Mutating a nanobody against a MoaD/ThiS family protein

The target was a MoaD/ThiS family protein from a Nitrososphaeria archaeon.

Target sequence: MSPQVRVTVTSVLANYLGGKKDFVLKAETIKDVIEELAKNYGPEIKRRLLDDEGRLRRYVNIYVNDQVLSHSQLDLKLEEGDEVLILPAVSGGSK

Starting nanobody, numbered sequentially along the chain: DVQLVESGGGLVNPGGSLRLSCAASGRTFSDYSMGWFRQAPGKEREFVVAINPKGRTNDAVSLEGRFTISRDNAKNTVYLQINSLRPEDTAVYYCASTRVTLTLPLGLEELYDYWGQGTLVTVSS

Predicted complex (target, then binder):
Amino acid sequence: MSPQVRVTVTSVLANYLGGKKDFVLKAETIKDVIEELAKNYGPEIKRRLLDDEGRLRRYVNIYVNDQVLSHSQLDLKLEEGDEVLILPAVSGGSK
Amino acid sequence: DVQLVESGGGLVNPGGSLRLSCAASGRTFSDYSMGWFRQAPGKEREFVVAINPKGRTNDAVSLEGRFTISRDNAKNTVYLQINSLRPEDTAVYYCASTRVTLTLPLGLEELYDYWGQGTLVTVSS
């Protein structure tokens, strides 16, 4: 049974998600979070976050709870009630 | 939607203290993280301190604990206590809110959706 997690994105990413910034999803891993978003909102969010080999793009940061996720850890298992934040790597990034 | 109004700014002497308030109106204040930012003349706005809904805080390291944030959810108000004021603390201080409840990223200005108009603190030189 997949854990239920909260996902938040910034305005730049919300443009690919129907303008929404907050989500409640069932997902086993961070990769599954990204796949679920793409399933519901179209493939552009996935192309924004992942390269052609399915790896997290360098300019994207993901926080799980209060830890920054390593770019090699998309398969890290999530737990019920986890909080996930996805944003571009540059804090002053372009709008 | 949230509306934020800062108050408590003014002229103070070096070494003094000041308490700023930020009154929030709108729904679900208790679900938001709140942050204080400041902008000195001719400089970019910078992070001061933030507090999440559970009371955990994130402080700008360079300010070395002179700035303390607290919240009163019953009054929909967040406070900034500024101690040992210095002339370089002269700035417009802004309150802001975000739905992000993680503590570590709360210094990132782009997370904040709602901003107050600011209150001026002037520390005499």
């Amino acid at each position: 049974m997949s854990p239920q997690v909260r996902v938040t994105v910034t305005s730049v990413l919300a443009n690919y998600l129907g303008g929404k910034k907050d989500f409640v999803l069932k997902a086993e891993t961070i990769k599954d979070v990204i796949e679920e978003l793409a399933k519901n909102y179209g493939p552009e969010i996935k192309r924004r976050l992942l390269d052609d080999e399915g790896r997290l793009r360098r300019y994207v940061n993901i926080y799980v709870n209060d830890q920054v996720l390593s770019h090699s850890q998309l398969d890290l298992k999530l737990e019920e009630g986890d909080e996930v934040l996805i944003l571009p790597a540059v804090s002053g990034g372009s709008k | 939607d949230v509306q934020l109004v800062e108050s408590g700014g003014g002229l103070v002497n070096p070494g003094g203290s000041l308490r700023l308030s930020c009154a929030a109106s709108g729904r679900t204040f208790s679900d938001y993280s709140m942050g204080w930012f400041r902008q000195a003349p001719g400089k970019e706005r910078e992070f001061v301190v933030a507090i999440n809904p559970k009371g955990r805080t994130n402080d700008a390291v360079s300010l070395e604990g002179r700035f303390t944030i607290s919240r009163d959810n019953a009054k929909n108000t967040v406070y900034l206590q500024i101690n040992s004021l210095r002339p370089e603390d002269t700035a417009v201080y802004y309150c802001a809110s975000t739905r992000v409840t993680l503590t570590l990223p709360l210094g990132l200005e782009e997370l904040y959706d709602y901003w107050g108009q600011g209150t001026l603190v002037t520390v005499s030189s």

All structures and binding effects described here came from computation rather than experiment.

Trial 1. E110M+D113E, in the nanobody's CDR3 loop, was predicted to be harmless but no improvement, so the starting design remained the parent. E110 had only grazed the target's L87, P88 and V90, and methionine stayed similarly loose near target T10 and P88. D113 had formed a salt bridge with target K21, which the longer glutamate merely brushed. That charge pair therefore seemed dispensable here, unless the methionine offset its loss.

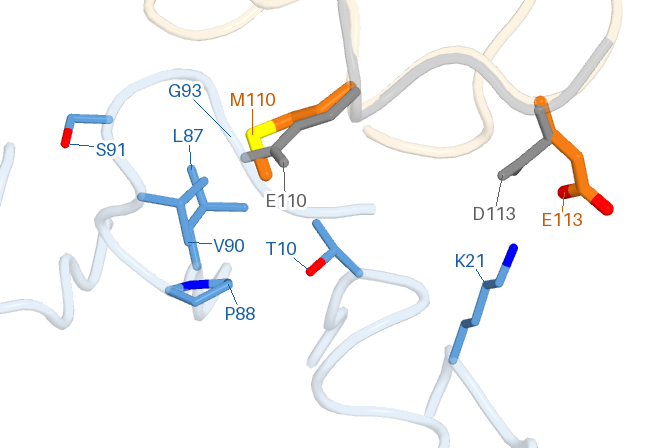
E110M+D113E near target T10, K21, L87, P88 and V90, with old side chains in gray, new ones in orange and target residues in blue. Here and below, any dashes link polar atoms that lie close in one sampled model; the text goes by what most predictions agree on, which may be fewer bonds.

Trial 2. L102Y+P105Y was predicted to weaken binding greatly. In the parent's CDR3, L102 rested against target N65 and E83, while P105 lay on target Y63 and L85. The variant could not be placed reliably, so its contacts were unknown. Two large aromatic rings may have crowded the site, and removing proline also freed a backbone that its ring had restrained.

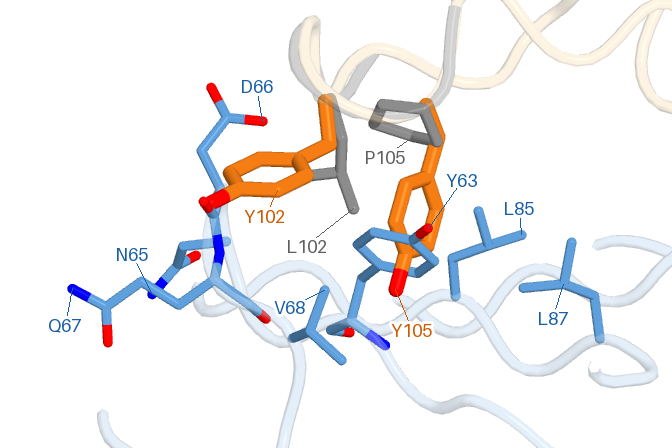
L102Y+P105Y, laid onto the parent's pose, beside target Y63, N65, D66 and L85.

Trial 3. T103V+P105H underperformed the parent in silico. T103 had hydrogen-bonded to target D66 through both its backbone and its side chain. Valine has nearly the same shape as threonine but lacks the hydroxyl, while histidine put a polar ring where proline had met target Y63 and L85. Either could have contributed, and the modelled arrangement was too uncertain to tell.

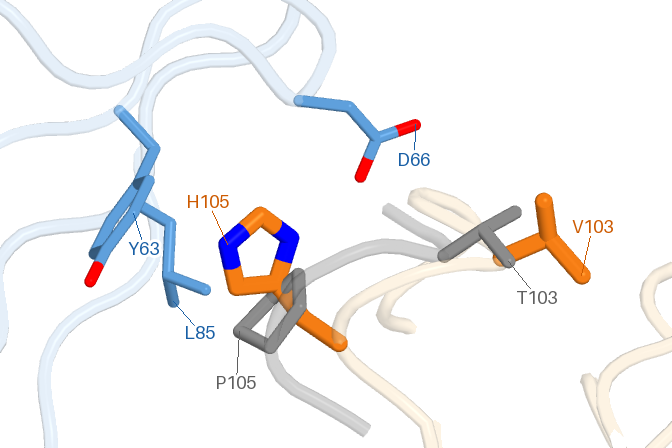
T103V+P105H with target Y63, D66 and L85.

Trial 4. With P105Y+L108H, predicted affinity was much lower. L108, farther along CDR3, had made only glancing contact with target Y63 and L87, whereas P105 was well seated on target Y63 and L85. No dependable pose emerged. P105Y had now appeared in two heavy losses, which cast suspicion on it, although it had a partner mutation each time.

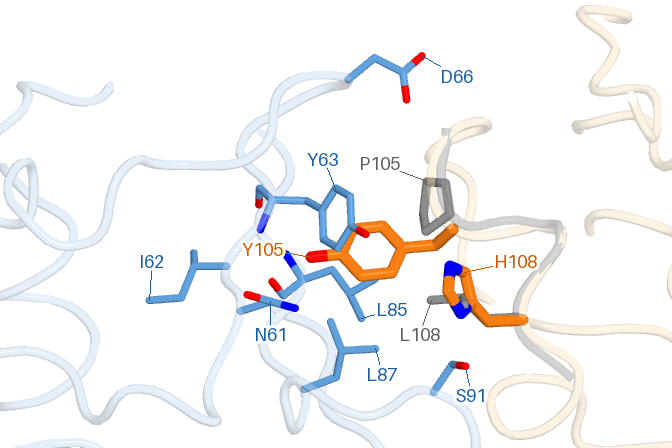
P105Y+L108H, superimposed on the parent's pose, near target Y63, L85 and L87.

Trial 5. V100F+P105K was predicted to be severely damaging. Both original CDR3 residues leaned on the target's L85, a hydrophobic strand residue, and the variant had no trustworthy placement. Phenylalanine may have needed more room than valine's spot offered, and lysine brought a charge to a surface that probably preferred nonpolar cover.

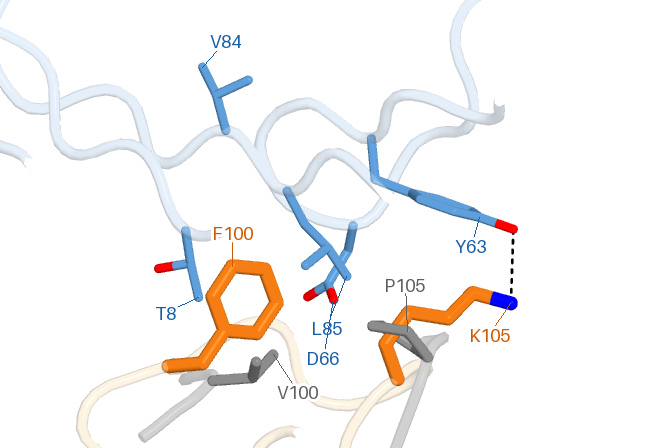
V100F+P105K around target T8, Y63 and L85.

Trial 6. L102Y+L111Y fell far short of the parent in predicted affinity. L102 had contacted target N65 and E83, and L111, late in CDR3, had helped cover target L85. Where the tyrosines would sit remained unresolved. Since P105 was intact, this result showed that enlarging other nonpolar contacts could also be costly, perhaps because rigid rings adapted less readily than leucines.

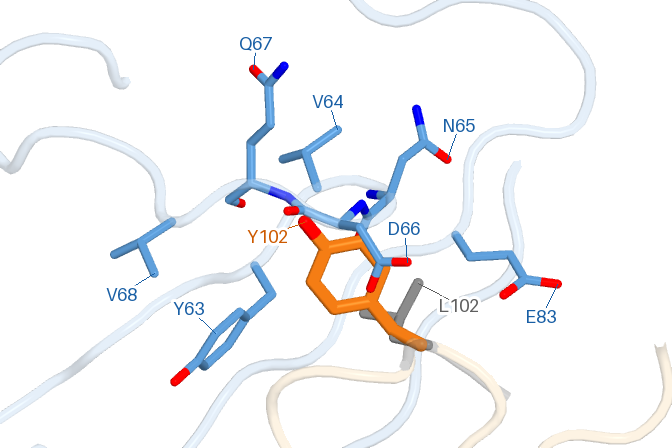
L102Y, overlaid on the parent's pose, among target Y63, N65, D66 and E83.

Trial 7. L102R+L104V was predicted to be very harmful. L104 had lain against target Y63 and D66, with its backbone hydrogen-bonded to D66. Arginine at 102 might have looked a natural partner for the target's acidic D66 and E83, but no convincing complex formed in the model. A nearby opposite charge does not ensure a workable salt bridge, and valine, which branches close to the backbone, may also have disturbed the loop.

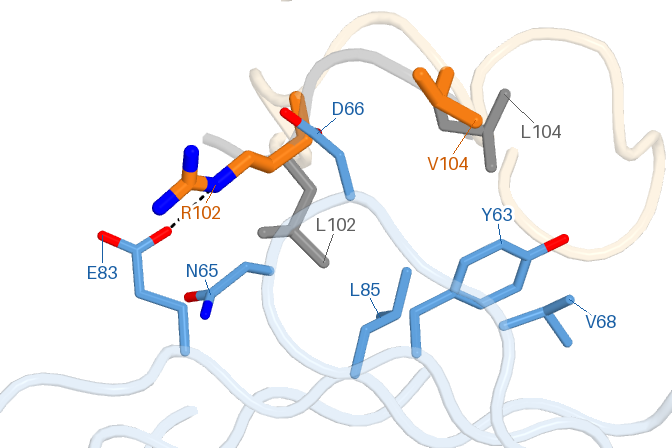
L102R+L104V alongside target Y63, N65, D66 and E83.

Trial 8. L102R+P105R underperformed heavily in silico. Two long, positively charged side chains replaced the leucine beside target N65 and E83 and the proline on target Y63 and L85. Their new contacts could not be established. Burying arginine means stripping water from its charge, a cost that this partly hydrophobic surface may have been unable to repay.

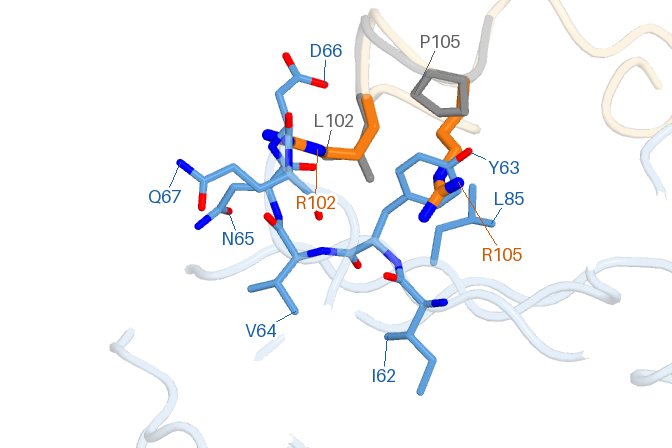
L102R+P105R, placed on the parent's pose, with target Y63, N65, D66 and L85.

Trial 9. P105L+L111G was predicted to weaken binding sharply, and the docking geometry became uncertain. Both parent residues had covered target L85, with P105 also meeting target Y63. Leucine kept position 105 nonpolar but gave up proline's rigidity, while glycine removed the side chain at 111 altogether. A looser loop with less hydrophobic cover was a plausible explanation.

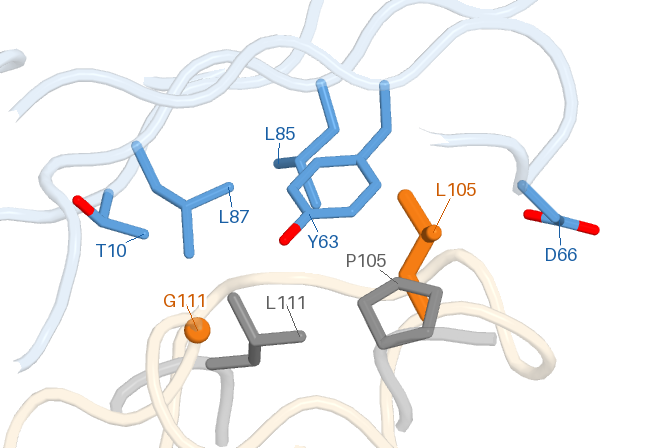
P105L+L111G near target Y63, L85 and L87.

Trial 10. Predicted affinity was lower for L108H+D113Y. Histidine settled against target L87, which L108 had only skimmed. Tyrosine at 113 lay along target K21 but could not keep aspartate's salt bridge. Losing that bridge was not a sufficient explanation, since it had also lapsed in trial 1 without a net penalty. The bulk of tyrosine, or histidine's polarity next to a leucine, may have mattered.

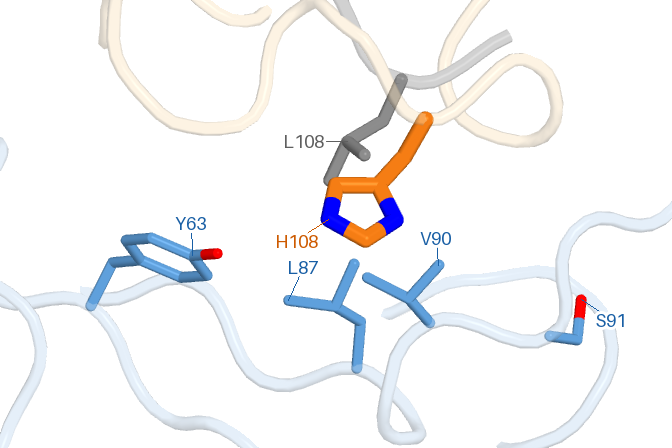
L108H with target Y63, L87, V90 and S91.

Trial 11. L104S+L108F was predicted to strengthen binding greatly, and the variant became the parent. Serine kept the backbone hydrogen bond to target D66 and added bonds to that residue's backbone and side chain, which leucine's hydrocarbon side chain could not make. Phenylalanine turned a marginal contact into firm packing against target L87, A89 and G93. Elsewhere in CDR3, L102 reached target L85, and E110 met target A89 and hydrogen-bonded to the backbone of V90, while T101 and L102 lost their contacts with target E83. Both mutations looked chemically well matched, but their shares of the gain could not be separated.

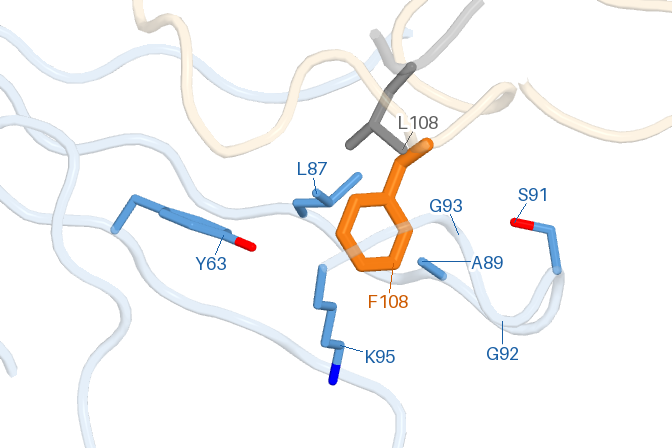
L108F beside target Y63, L87, A89 and G93.

Trial 12. L102T+L111I was predicted to be highly damaging to the new parent. L102 now sat against target N65, D66 and L85, and L111 against target L85 and L87. The variant yielded no credible binding arrangement. Threonine shortened the reach at 102, and both replacements branch nearer the backbone than leucine does, so the fit may have depended on shape as well as hydrophobicity.

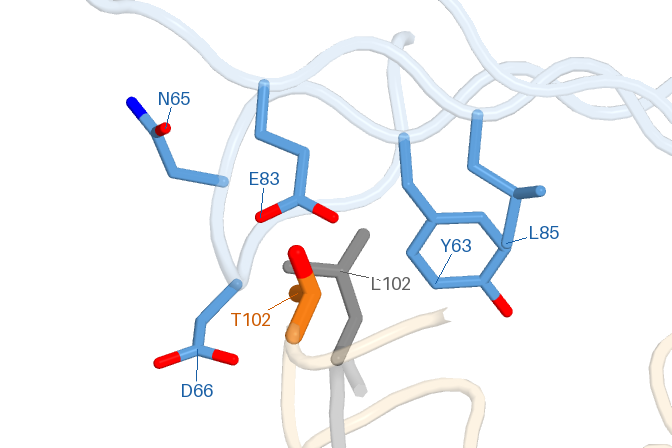
L102T near target N65, D66, E83 and L85.

Trial 13. R99H+L102M outperformed the parent in silico and took its place. R99, in CDR3, had begun with a salt bridge to target D22 and an unfavorable approach to target R6, but by now it scarcely reached D22. Histidine instead hydrogen-bonded to the backbone of target V9 and rested against K21. Methionine kept the contacts with target D66 and L85, left N65 and picked up Y63, E83 and V84. Its flexible, unbranched, nonpolar chain may have followed this surface better than tyrosine, arginine or threonine could, although H99 might equally have driven the gain.

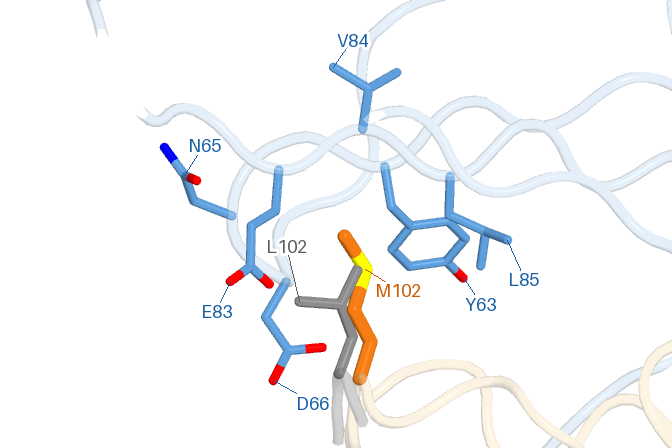
L102M among target Y63, D66, E83, V84 and L85.

Trial 14. S104K+D113F gave a much lower predicted affinity than the parent. Lysine still touched target D66 and kept the backbone bond, but lost serine's additional hydrogen bonds and its contact with target Y63. Phenylalanine lay against target K21, whereas D113 had formed a salt bridge there and a hydrogen bond to target S11. Binder H99 gained a bond to target D22, but F108 and E110 left target A89, and framework residue F47 left target S94. These wider losses suggested that the binder had shifted.

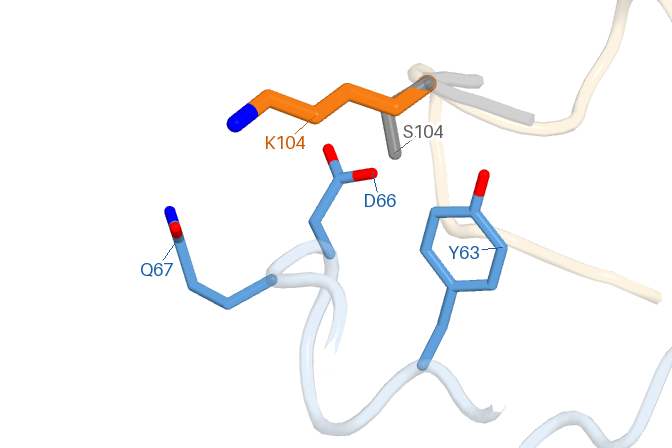
S104K with target Y63, D66 and Q67.

Trial 15. S104R+D113Y was predicted to weaken binding markedly. Arginine, like lysine, kept the backbone bond to target D66 without forming a salt bridge or replacing serine's other bonds. Tyrosine met target K21 but gave up aspartate's polar links to K21 and S11. Binder H99 again bonded to target D22, while F47 lost target S94 and E110 lost target A89 and V90. Pairing a long cation at 104 with an aromatic at 113 had thus loosened the same distant region twice.

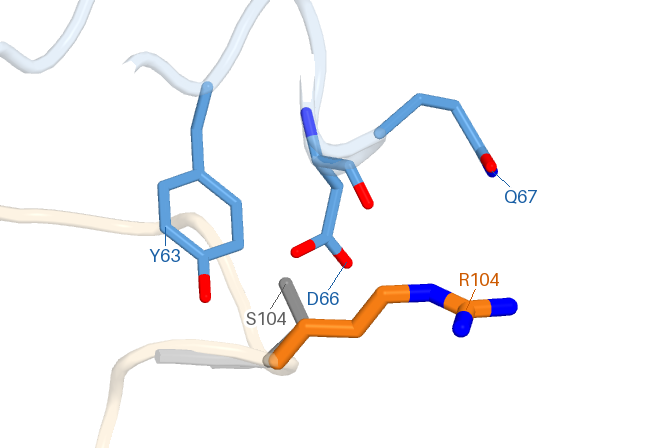
S104R next to target Y63, D66 and Q67.

Trial 16. T103K+E110S was predicted to be strongly harmful. Lysine preserved the backbone bond from position 103 to target D66. In this parent, E110 lay against target A89 and hydrogen-bonded to the backbone of V90 and to both backbone and side chain of S91. The shorter serine only grazed the area, and binder F47 and F108 lost target S94 and G93, respectively. Glutamate had been replaceable in trial 1, before these bonds existed, so its value probably depended on the surrounding design, though T103K may have shared the blame.

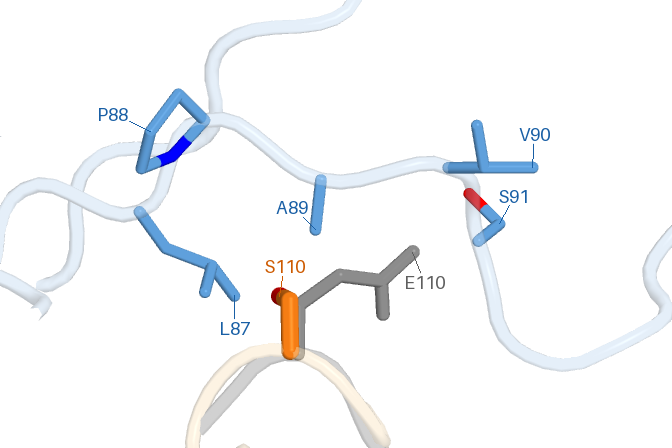
E110S near target L87, P88, A89, V90 and S91.

The best design overall came from trial 13 and carried R99H+L102M+L104S+L108F. It far outperformed the starting nanobody in silico, and its interface was modelled with confidence.

Final sequence: DVQLVESGGGLVNPGGSLRLSCAASGRTFSDYSMGWFRQAPGKEREFVVAINPKGRTNDAVSLEGRFTISRDNAKNTVYLQINSLRPEDTAVYYCASTHVTMTSPLGFEELYDYWGQGTLVTVSS

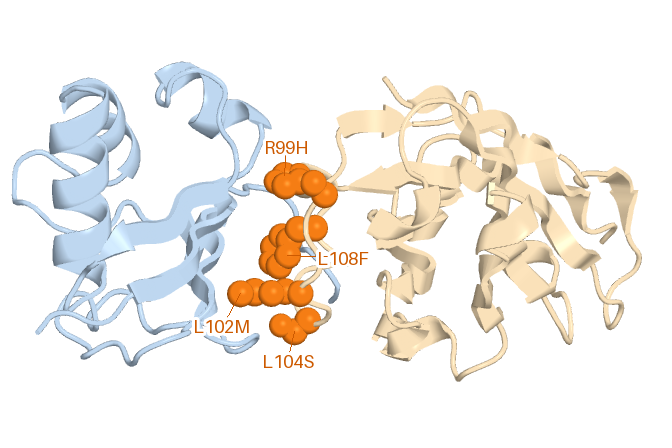
The final complex, with the target in pale blue, the binder in pale orange and the side chains that differ from the start as orange spheres.

Because mutations were always tested in pairs, what this target wants from a binder remains an inference. The predictions favor a CDR3 that covers the target's Y63, L85 and L87 with well-fitted nonpolar side chains: valine at 100, flexible methionine at 102, proline at 105 and leucine at 111. The place for an aromatic ring appears to be 108, where phenylalanine extends that cover to target A89 and G93, with framework F47 meeting target S94.

Around this core, the predictions favor precise hydrogen bonding. Target D66 is served by the backbone at binder positions 103 and 104 and by a small hydroxyl side chain at 104. Glutamate at 110 reaches target V90 and S91, aspartate at 113 engages S11 and K21, and histidine at 99 bonds to the backbone of V9.

The changes to avoid, on these predictions, are replacing P105, putting aromatics at 100, 102, 111 or 113, and trimming or reshaping the nonpolar side chains at 102 and 111. Shortening E110 once it holds the target's loop also looks risky. Lysine or arginine at positions 102 to 105 appeared only in variants predicted to bind much more weakly, despite the acidic target residues nearby.